# Recognition of Ribonuclease H by a Minibinder

The target is a ribonuclease H from Eubacteriales, a member of the enzyme family that cleaves RNA in RNA–DNA hybrids. The binding site spans helices and loops bearing aromatic, polar and charged side chains.

Target sequence: MGKVMLFTDGAARGNPDGPGGYGAVLQFTDSTGTLHEKELSAGYVRTTNNRMELMAAIAGLEALNRPCEVELYSDSKYLTDAFNQGWIDKWVENNWKRKTGPVKNIDLWERLLRAKNPHRVKFCWVKGHAGHPLNERCDKLATSAADGDNLLVDEGVTEGL

Starting binder, 63 residues: PREELVEEIKEVVMEIGENKGDVEIEFEDDTIRVRLKLPGDSDEELFKEVKDEIIDVVEEYLA

The predicted pose of the binder on its target:
Amino acid sequence: MGKVMLFTDGAARGNPDGPGGYGAVLQFTDSTGTLHEKELSAGYVRTTNNRMELMAAIAGLEALNRPCEVELYSDSKYLTDAFNQGWIDKWVENNWKRKTGPVKNIDLWERLLRAKNPHRVKFCWVKGHAGHPLNERCDKLATSAADGDNLLVDEGVTEGL
Amino acid sequence: PREELVEEIKEVVMEIGENKGDVEIEFEDDTIRVRLKLPGDSDEELFKEVKDEIIDVVEEYLA
């Protein structure tokens, strides 16, 4: 199983009344010691920060062609705690409901679970804006996409509210 | 128990705060102290929304 590092970040200007974007960087070192990278990004007309954090992870995992061992780095505790503190398992068991109401962003959580399924994924929280070059690259990819001209429609953003 | 309450408070803070909030929870005798950290001078409406949801969670736990 190949080992991949995936760095992610999301950005939003209005949550949800403004554009947003995600950025991701995949890194894989082959058997000869050569580093391979792939950058992913997309911008959205109207979206939220949490949805863009989820989309960065989804896009990175969906880009993998084979089962991989993935170290996923995110500054989103919304994402990392869901897996590391067992929130996701509880939500799935309870049909995406809490005592106080339905979980938000179910469409993207389900897509993330499908994208993750073929792989072994470790979610690693990192402190944002701590000067890490790959975290800063993902932030720039995300903000550039959000400010760009080729914005997509986030059809699920109403459900995320 | 207390762990379930703590985790649900964290869930709703991260959800509503769009990953920009943080929370510390302490239990002192009969008191639950929740310290909510939001960036800068965050919107008063956002703070009130997060506070109200935390109260709802605590009330459900105590019922």

All structures and effects on binding are computed, and none has been tested experimentally. Every swap is in the binder, and each design is built from and compared with the incumbent, the best design so far.

## Design 1

Glu7Met removes a hydrogen bond to target Trp87, Glu15Ala a salt bridge to target Arg98, and Glu18Asp shortens a loop residue bonded to the backbone of target Asn49 and Asn50. This design is probably far looser than the incumbent. No reliable pose emerges, perhaps because several polar anchors change at once.

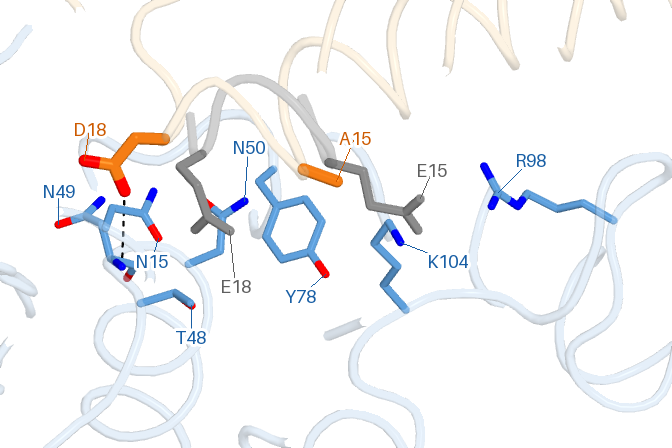
Glu18Asp and Glu15Ala near target Asn49, Asn50 and Arg98, with old side chains gray, new ones orange and target residues blue. These views use one predicted model apiece and draw its polar contacts as dashes; the discussion ignores those that don't recur across predictions.

## Design 2

Glu7Ile again removes the bond to target Trp87. Asn19Tyr replaces a residue bonded to the backbone of target Asp75, Lys77 and Tyr78, and Glu53Gln one that grazes target Thr100. The swaps seem to diminish predicted affinity. The pose is too uncertain to show why.

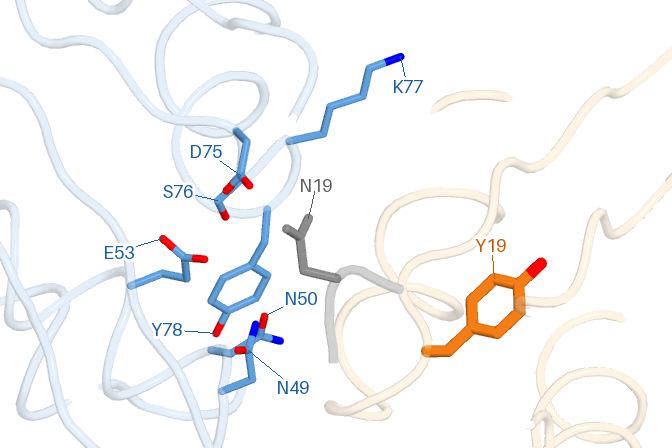
Asn19Tyr overlaid on the earlier pose, near target Asp75, Lys77 and Tyr78.

## Design 3

Glu7Leu and Glu18Ser accompany Glu11Trp, which replaces a glutamate lying against target Trp87 and Trp91 and paired with Lys90 and Arg98. Following these swaps, the binder is predicted to bind about as strongly as before, so the incumbent stays. In a shifted pose, Leu7 meets target Trp87 and Trp11 nestles among the site's aromatic rings, while Ser18 keeps little contact. New packing may offset lost polar bonds.

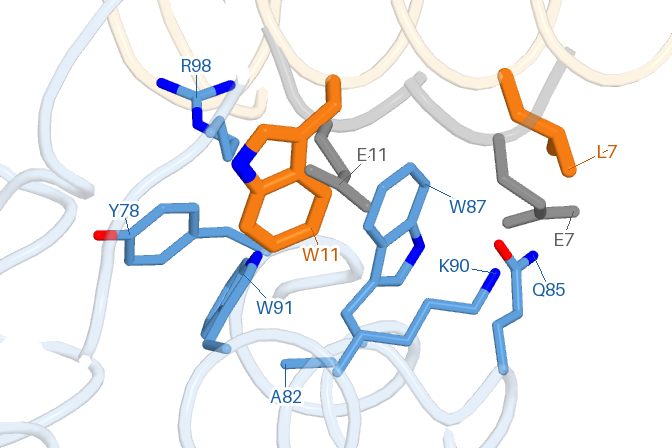
Glu11Trp and Glu7Leu near target Tyr78, Trp87 and Trp91.

## Design 4

Glu7Thr and Glu18Thr shorten the residues bonded to target Trp87 and Asn50, while Val12Gln replaces one that skims target Arg98. The substitutions are roughly neutral for predicted affinity and are not kept. Both threonines largely disengage, but Gln12 and binder Glu8 gain hydrogen bonds to target Thr100, possibly compensating.

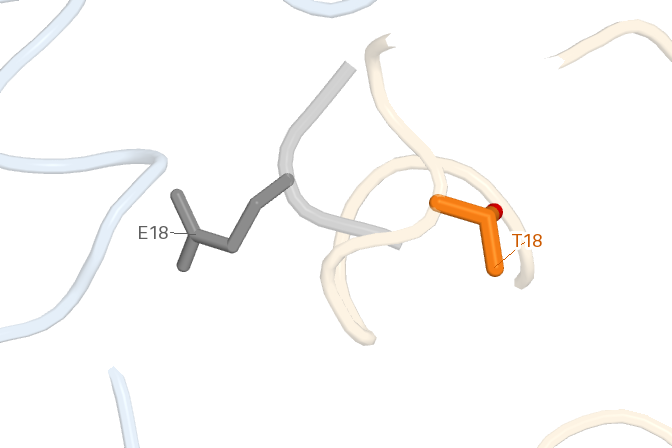
Glu18Thr, with the old binder overlaid on the new pose and no target residue close enough to draw.

## Design 5

Glu11Pro gives up salt bridges to target Lys90 and Arg98, and Met14Tyr replaces a methionine resting on target Tyr78 and Trp87. Computationally, this design compares favorably and becomes the incumbent. Pro11 still lies against both target tryptophans. Tyr14 keeps methionine's contacts, adds target Lys77 and hydrogen-bonds to Asp81. Rings plausibly suit this aromatic patch, though neither swap can be credited alone.

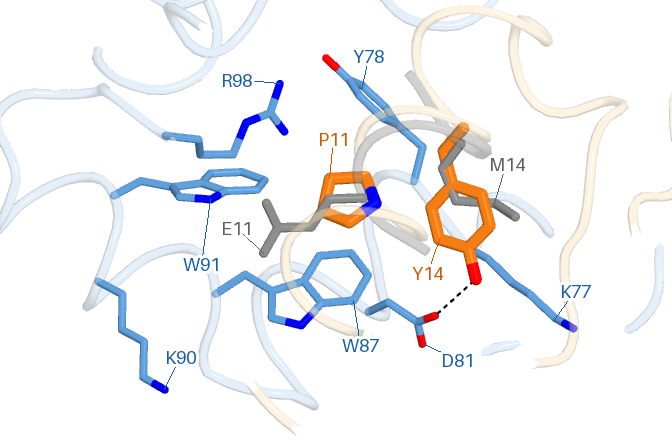
Met14Tyr and Glu11Pro near target Tyr78, Asp81, Trp87 and Trp91.

## Design 6

Glu7Asn replaces a residue now paired with target Lys90. Glu15Asp shortens one that reaches both target Arg98 and the Lys104 backbone. The result is probably looser than the incumbent. Asn7 hydrogen-bonds to target Trp87, and Asp15 keeps its salt bridge but loses the backbone bond, suggesting that length matters as well as charge.

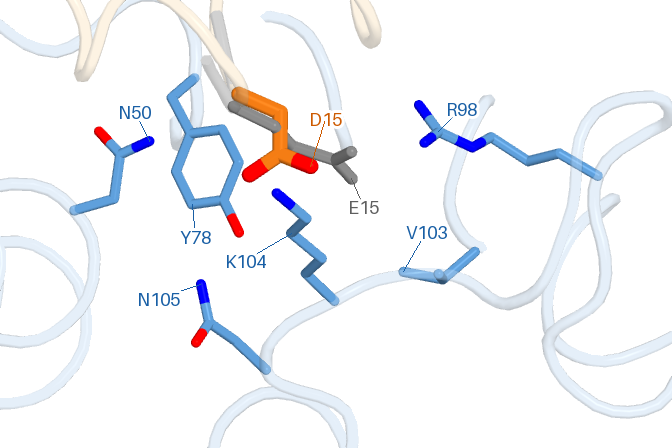
Glu15Asp near target Tyr78, Arg98 and Lys104.

## Design 7

Glu7Asn returns with Glu18Gln, in the loop against target Asn15, Thr48 and Asn50, and Glu53Lys, at the fringe of target Thr100. The trio seems to enhance predicted affinity and is carried forward. Asn7 bonds to target Trp87, Gln18 retains bonds to Asn50, and Lys53 reaches the Thr100 backbone, although binder Tyr14 loses target Asp81. Asn7's presence here points to Asp15 as the likelier liability in design 6.

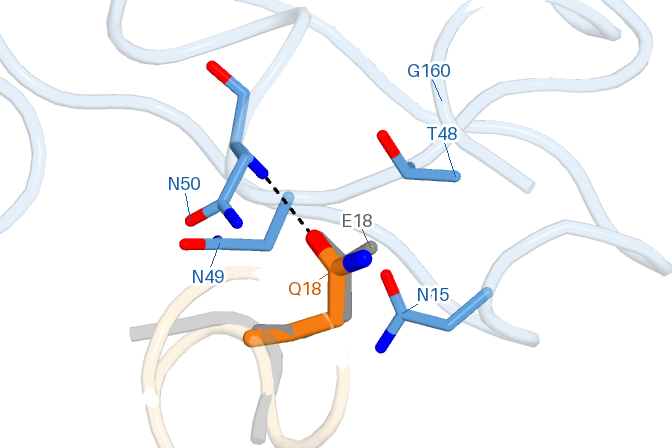
Glu18Gln near target Asn15, Thr48, Asn49 and Asn50.

## Design 8

Glu8Ile removes a salt bridge to target Lys99, Glu15Arg reverses the charge facing target Arg98, and Lys53Glu replaces the lysine bonded to target Thr100. Following these swaps, predicted binding is much weaker. No dependable pose forms, but repulsion from this basic loop is a reasonable suspicion.

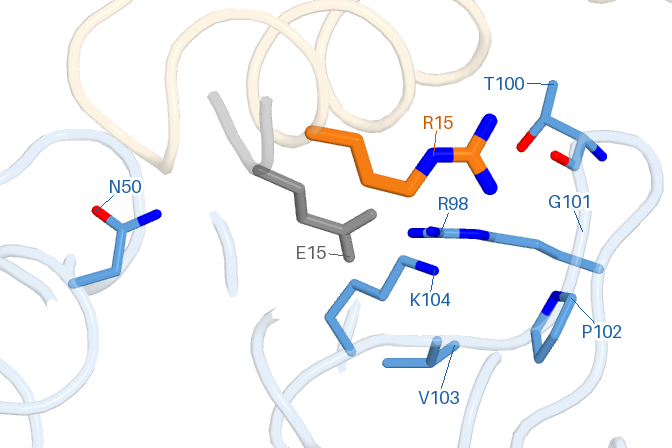
Glu15Arg overlaid on the earlier pose, near target Arg98 and Lys104.

## Design 9

Glu15Phe and Lys53Tyr put rings in place of the partners of target Arg98 and Thr100, while Asn19Asp alters a contact with target Asn49. The substitutions sharply reduce predicted affinity. The pose is unresolved, though phenylalanine could supply neither Glu15's charge nor its side-chain hydrogen bond.

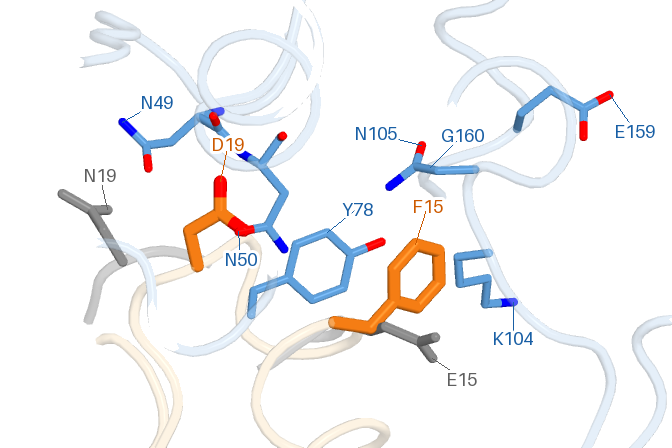
Glu15Phe and Asn19Asp overlaid on the earlier pose, near target Asn49, Tyr78 and Lys104.

## Design 10

Glu8Asp and Glu60Pro alter both partners of target Lys99, and Pro11Phe enlarges the residue against target Trp87 and Trp91. Computationally, this design compares unfavorably with the incumbent. Phe11 packs more widely, but Asp8 turns to target Arg98 and Pro60 disengages. Losing both Lys99 salt bridges may outweigh the added packing.

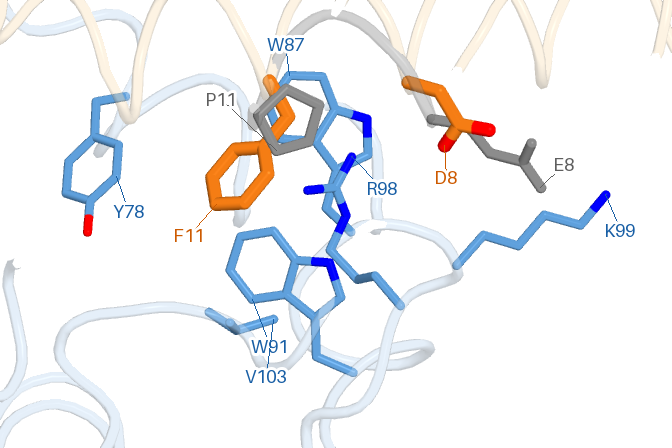
Pro11Phe and Glu8Asp near target Trp87, Trp91, Arg98 and Lys99.

## Design 11

Asn7Leu, Glu15Pro and Glu60Asp change the residues holding target Trp87, Arg98 and Lys99, respectively. The design is probably far looser than the incumbent. It finds no convincing pose. Proline cannot form Glu15's salt bridge and may also distort the first helix.

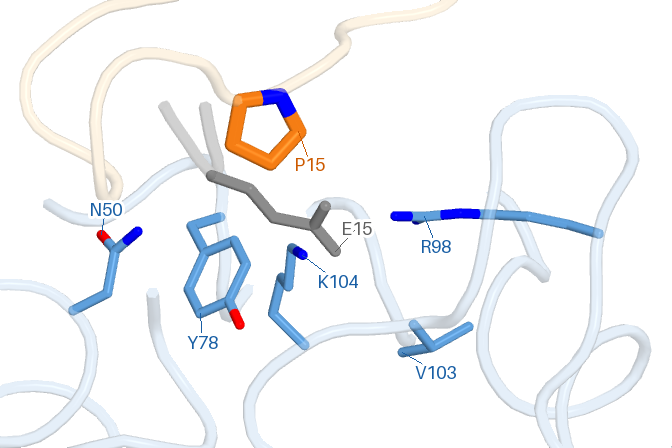
Glu15Pro overlaid on the earlier pose, near target Tyr78, Arg98 and Lys104.

## Design 12

Glu8Asn removes a salt bridge to target Lys99, Val12Ile enlarges a contact with target Thr100, and Asp22Glu lengthens a residue brushing target Lys77. The swaps seem to leave predicted affinity intact, and the incumbent stays. Ile12 packs as valine does, while Asn8 and Glu22 make no lasting contact. Glu8's bridge appears dispensable here, perhaps because binder Glu60 also serves that lysine.

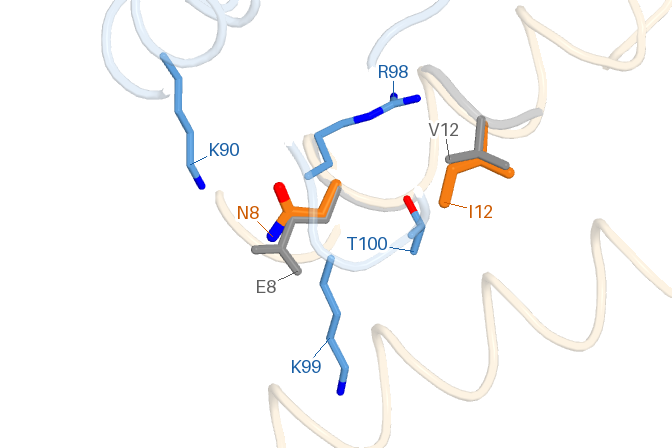
Val12Ile and Glu8Asn near target Lys99 and Thr100.

## Design 13

Val12Leu and Gln18His alter contacts with target Thr100 and Asn50, while Glu15Pro again removes the partner of target Arg98. Following these swaps, the binder is expected to bind far more weakly. No trustworthy pose emerges, and Pro15, shared with design 11, is the main suspect.

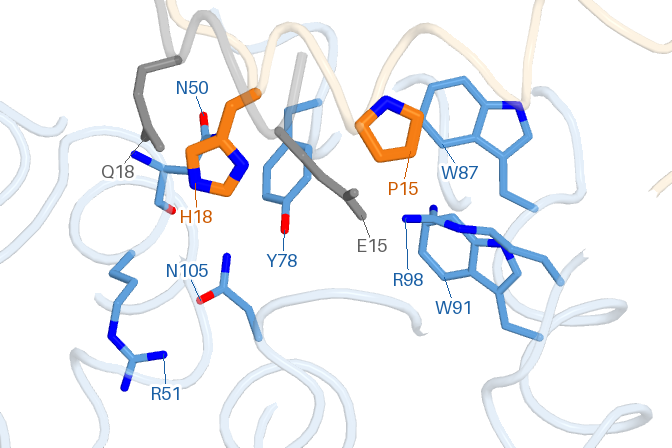
Gln18His and Glu15Pro overlaid on the earlier pose, near target Asn50, Tyr78 and Arg98.

## Design 14

Lys10Val changes a contact with target Trp87, Tyr14Asp removes the ring against target Lys77, Tyr78 and Trp87, and Glu60Gln neutralizes a partner of target Lys99. The substitutions greatly reduce predicted affinity. Val10 still touches the tryptophan, but Asp14 loses most of the ring's packing and brings negative charge near target Asp81. Both Lys99 salt bridges also vanish, probably compounding the cost.

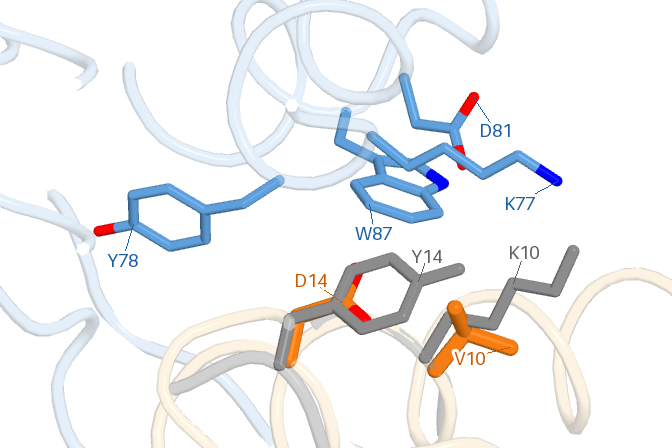
Tyr14Asp and Lys10Val near target Lys77, Tyr78, Asp81 and Trp87.

## Design 15

Pro1Ser, Asp52Arg and Asp56Phe replace residues with no persistent target contact. Computationally, this design compares favorably and becomes the incumbent. Only Phe56 gains a contact, lying against target Lys99. A ring can cover the nonpolar stem of a lysine, which may contribute, although the three effects cannot be separated.

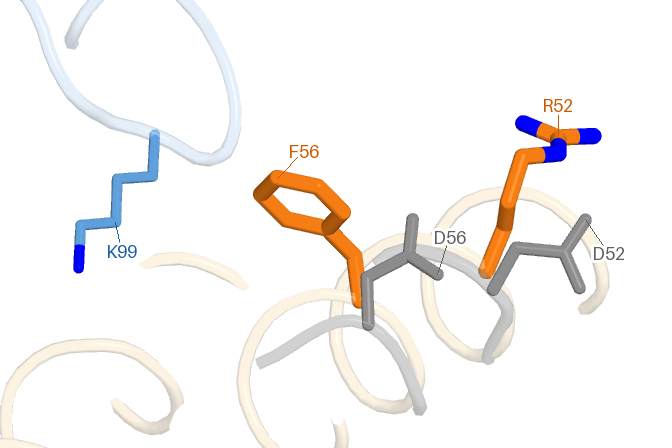
Asp56Phe and Asp52Arg, shown with target Lys99.

## Design 16

Glu3Lys changes a residue grazing target Gln85, while Gly21Ala and Ile32Pro lie off the interface. This design is probably tighter than the incumbent and replaces it. The new side chains add no contacts, but binder Glu15 and Gln18 gain hydrogen bonds involving the backbone near target Asn49 and Asn50, while other loop contacts lapse. Any benefit appears indirect.

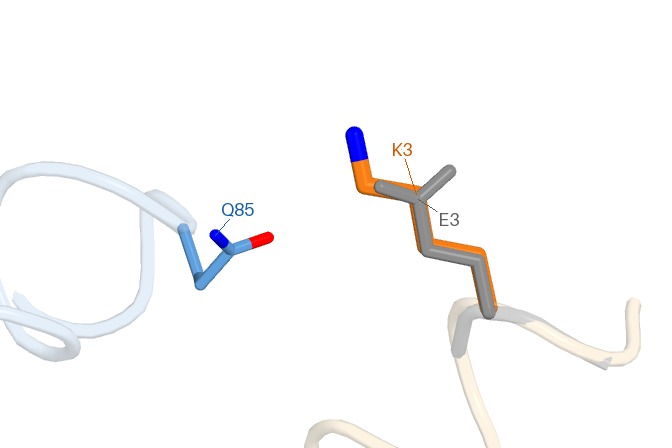
Glu3Lys near target Gln85.

## Design 17

Asn19Gly removes a hydrogen bond to target Asp75, and Arg33Ile and Glu44Lys change residues away from the target. The swaps seem to leave predicted affinity unchanged and are not kept. Gly19 only brushes target Asn49 and Asn50, suggesting that the lost bond is not essential.

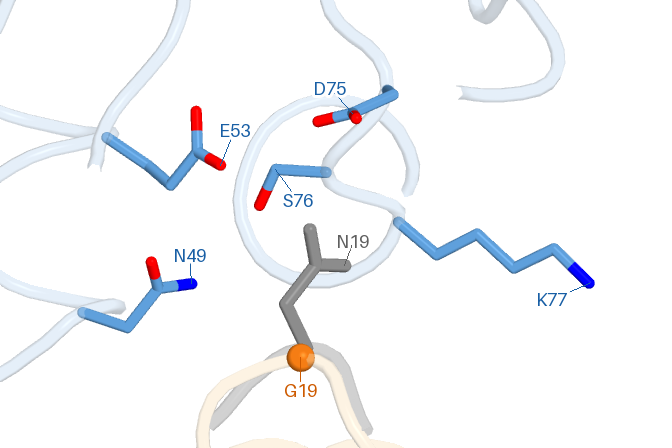
Asn19Gly near target Asn49, Asp75 and Lys77.

## Design 18

Lys51Leu changes a noncontacting residue, and Glu60Asp shortens one that both lies against and pairs with target Lys99. Following these swaps, predicted binding is weaker. Asp60 keeps the salt bridge but loses the packing, and binder Glu8 loses its own bridge. Glutamate's reach may matter, though Leu51 could contribute.

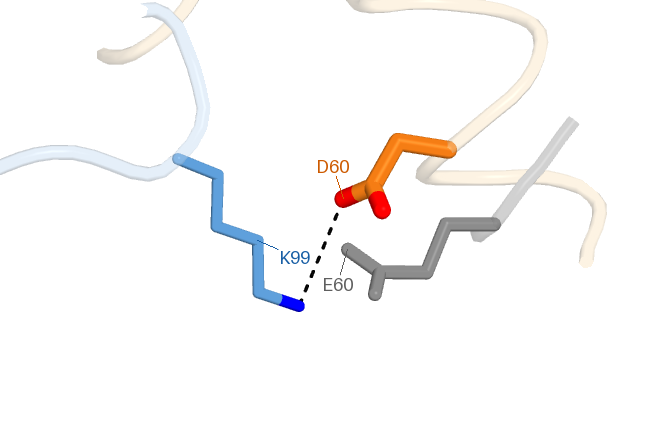
Glu60Asp near target Lys99.

## Design 19

Glu26Tyr, Leu38Phe and Leu62Tyr introduce rings where the binder makes no stable target contact. The substitutions reduce predicted affinity. None of the rings engages the target, yet binder Glu8, Glu15 and Asn19 each lose a polar interaction. The contacts do not reveal how these distant swaps act.

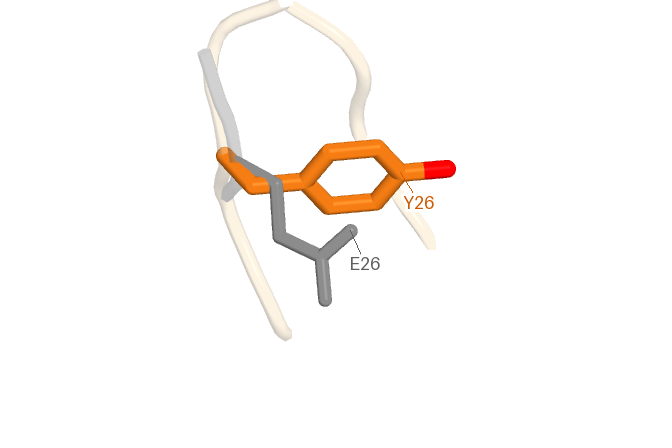
Glu26Tyr, with no target residue close enough to draw.

## What the target asks of a binder

Design 16 is the best overall, carrying the swaps from designs 5, 7, 15 and 16. Its modeled interface is confident, and it is predicted to bind far better than the starting binder.

Final binder: SRKELVNEIKPVVYEIGQNKADVEIEFEDDTPRVRLKLPGDSDEELFKEVKRKIIFVVEEYLA

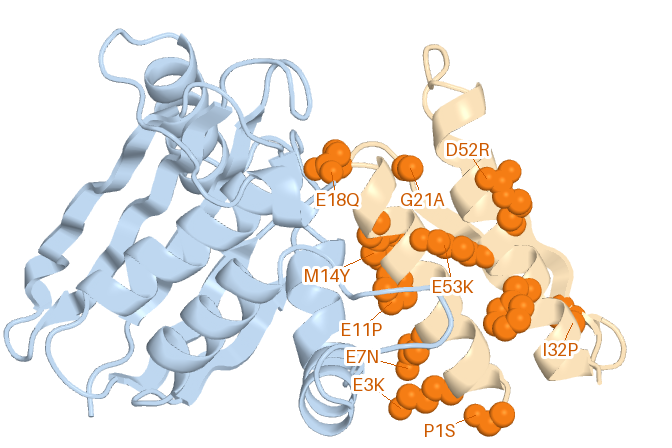
The final complex, with the target pale blue, the binder pale orange and side chains that differ from the start as orange spheres.

The predictions favor a first helix that fits the aromatic patch of target Tyr78, Trp87 and Trp91, with a bulky ring at binder position 14, a compact nonpolar residue at 11 and a hydrogen-bonding amide at 7. Above all, they favor binder Glu15, which spans target Arg98 and the Lys104 backbone. Every design that replaces it fares worse, although it is never swapped alone.

At target Lys99 and Thr100, the favored binder offers a full-length glutamate at 60, a ring at 56, a lysine at 53 and a small hydrophobic residue at 12. Binder Gln18 suits the polar surface around target Asn50, while positions 8 and 19 appear more forgiving.

The models argue against shortening Glu15 or Glu60, placing an acid at position 14 near target Asp81, and giving up both salt bridges to target Lys99. They also caution against assuming that swaps away from the interface are harmless.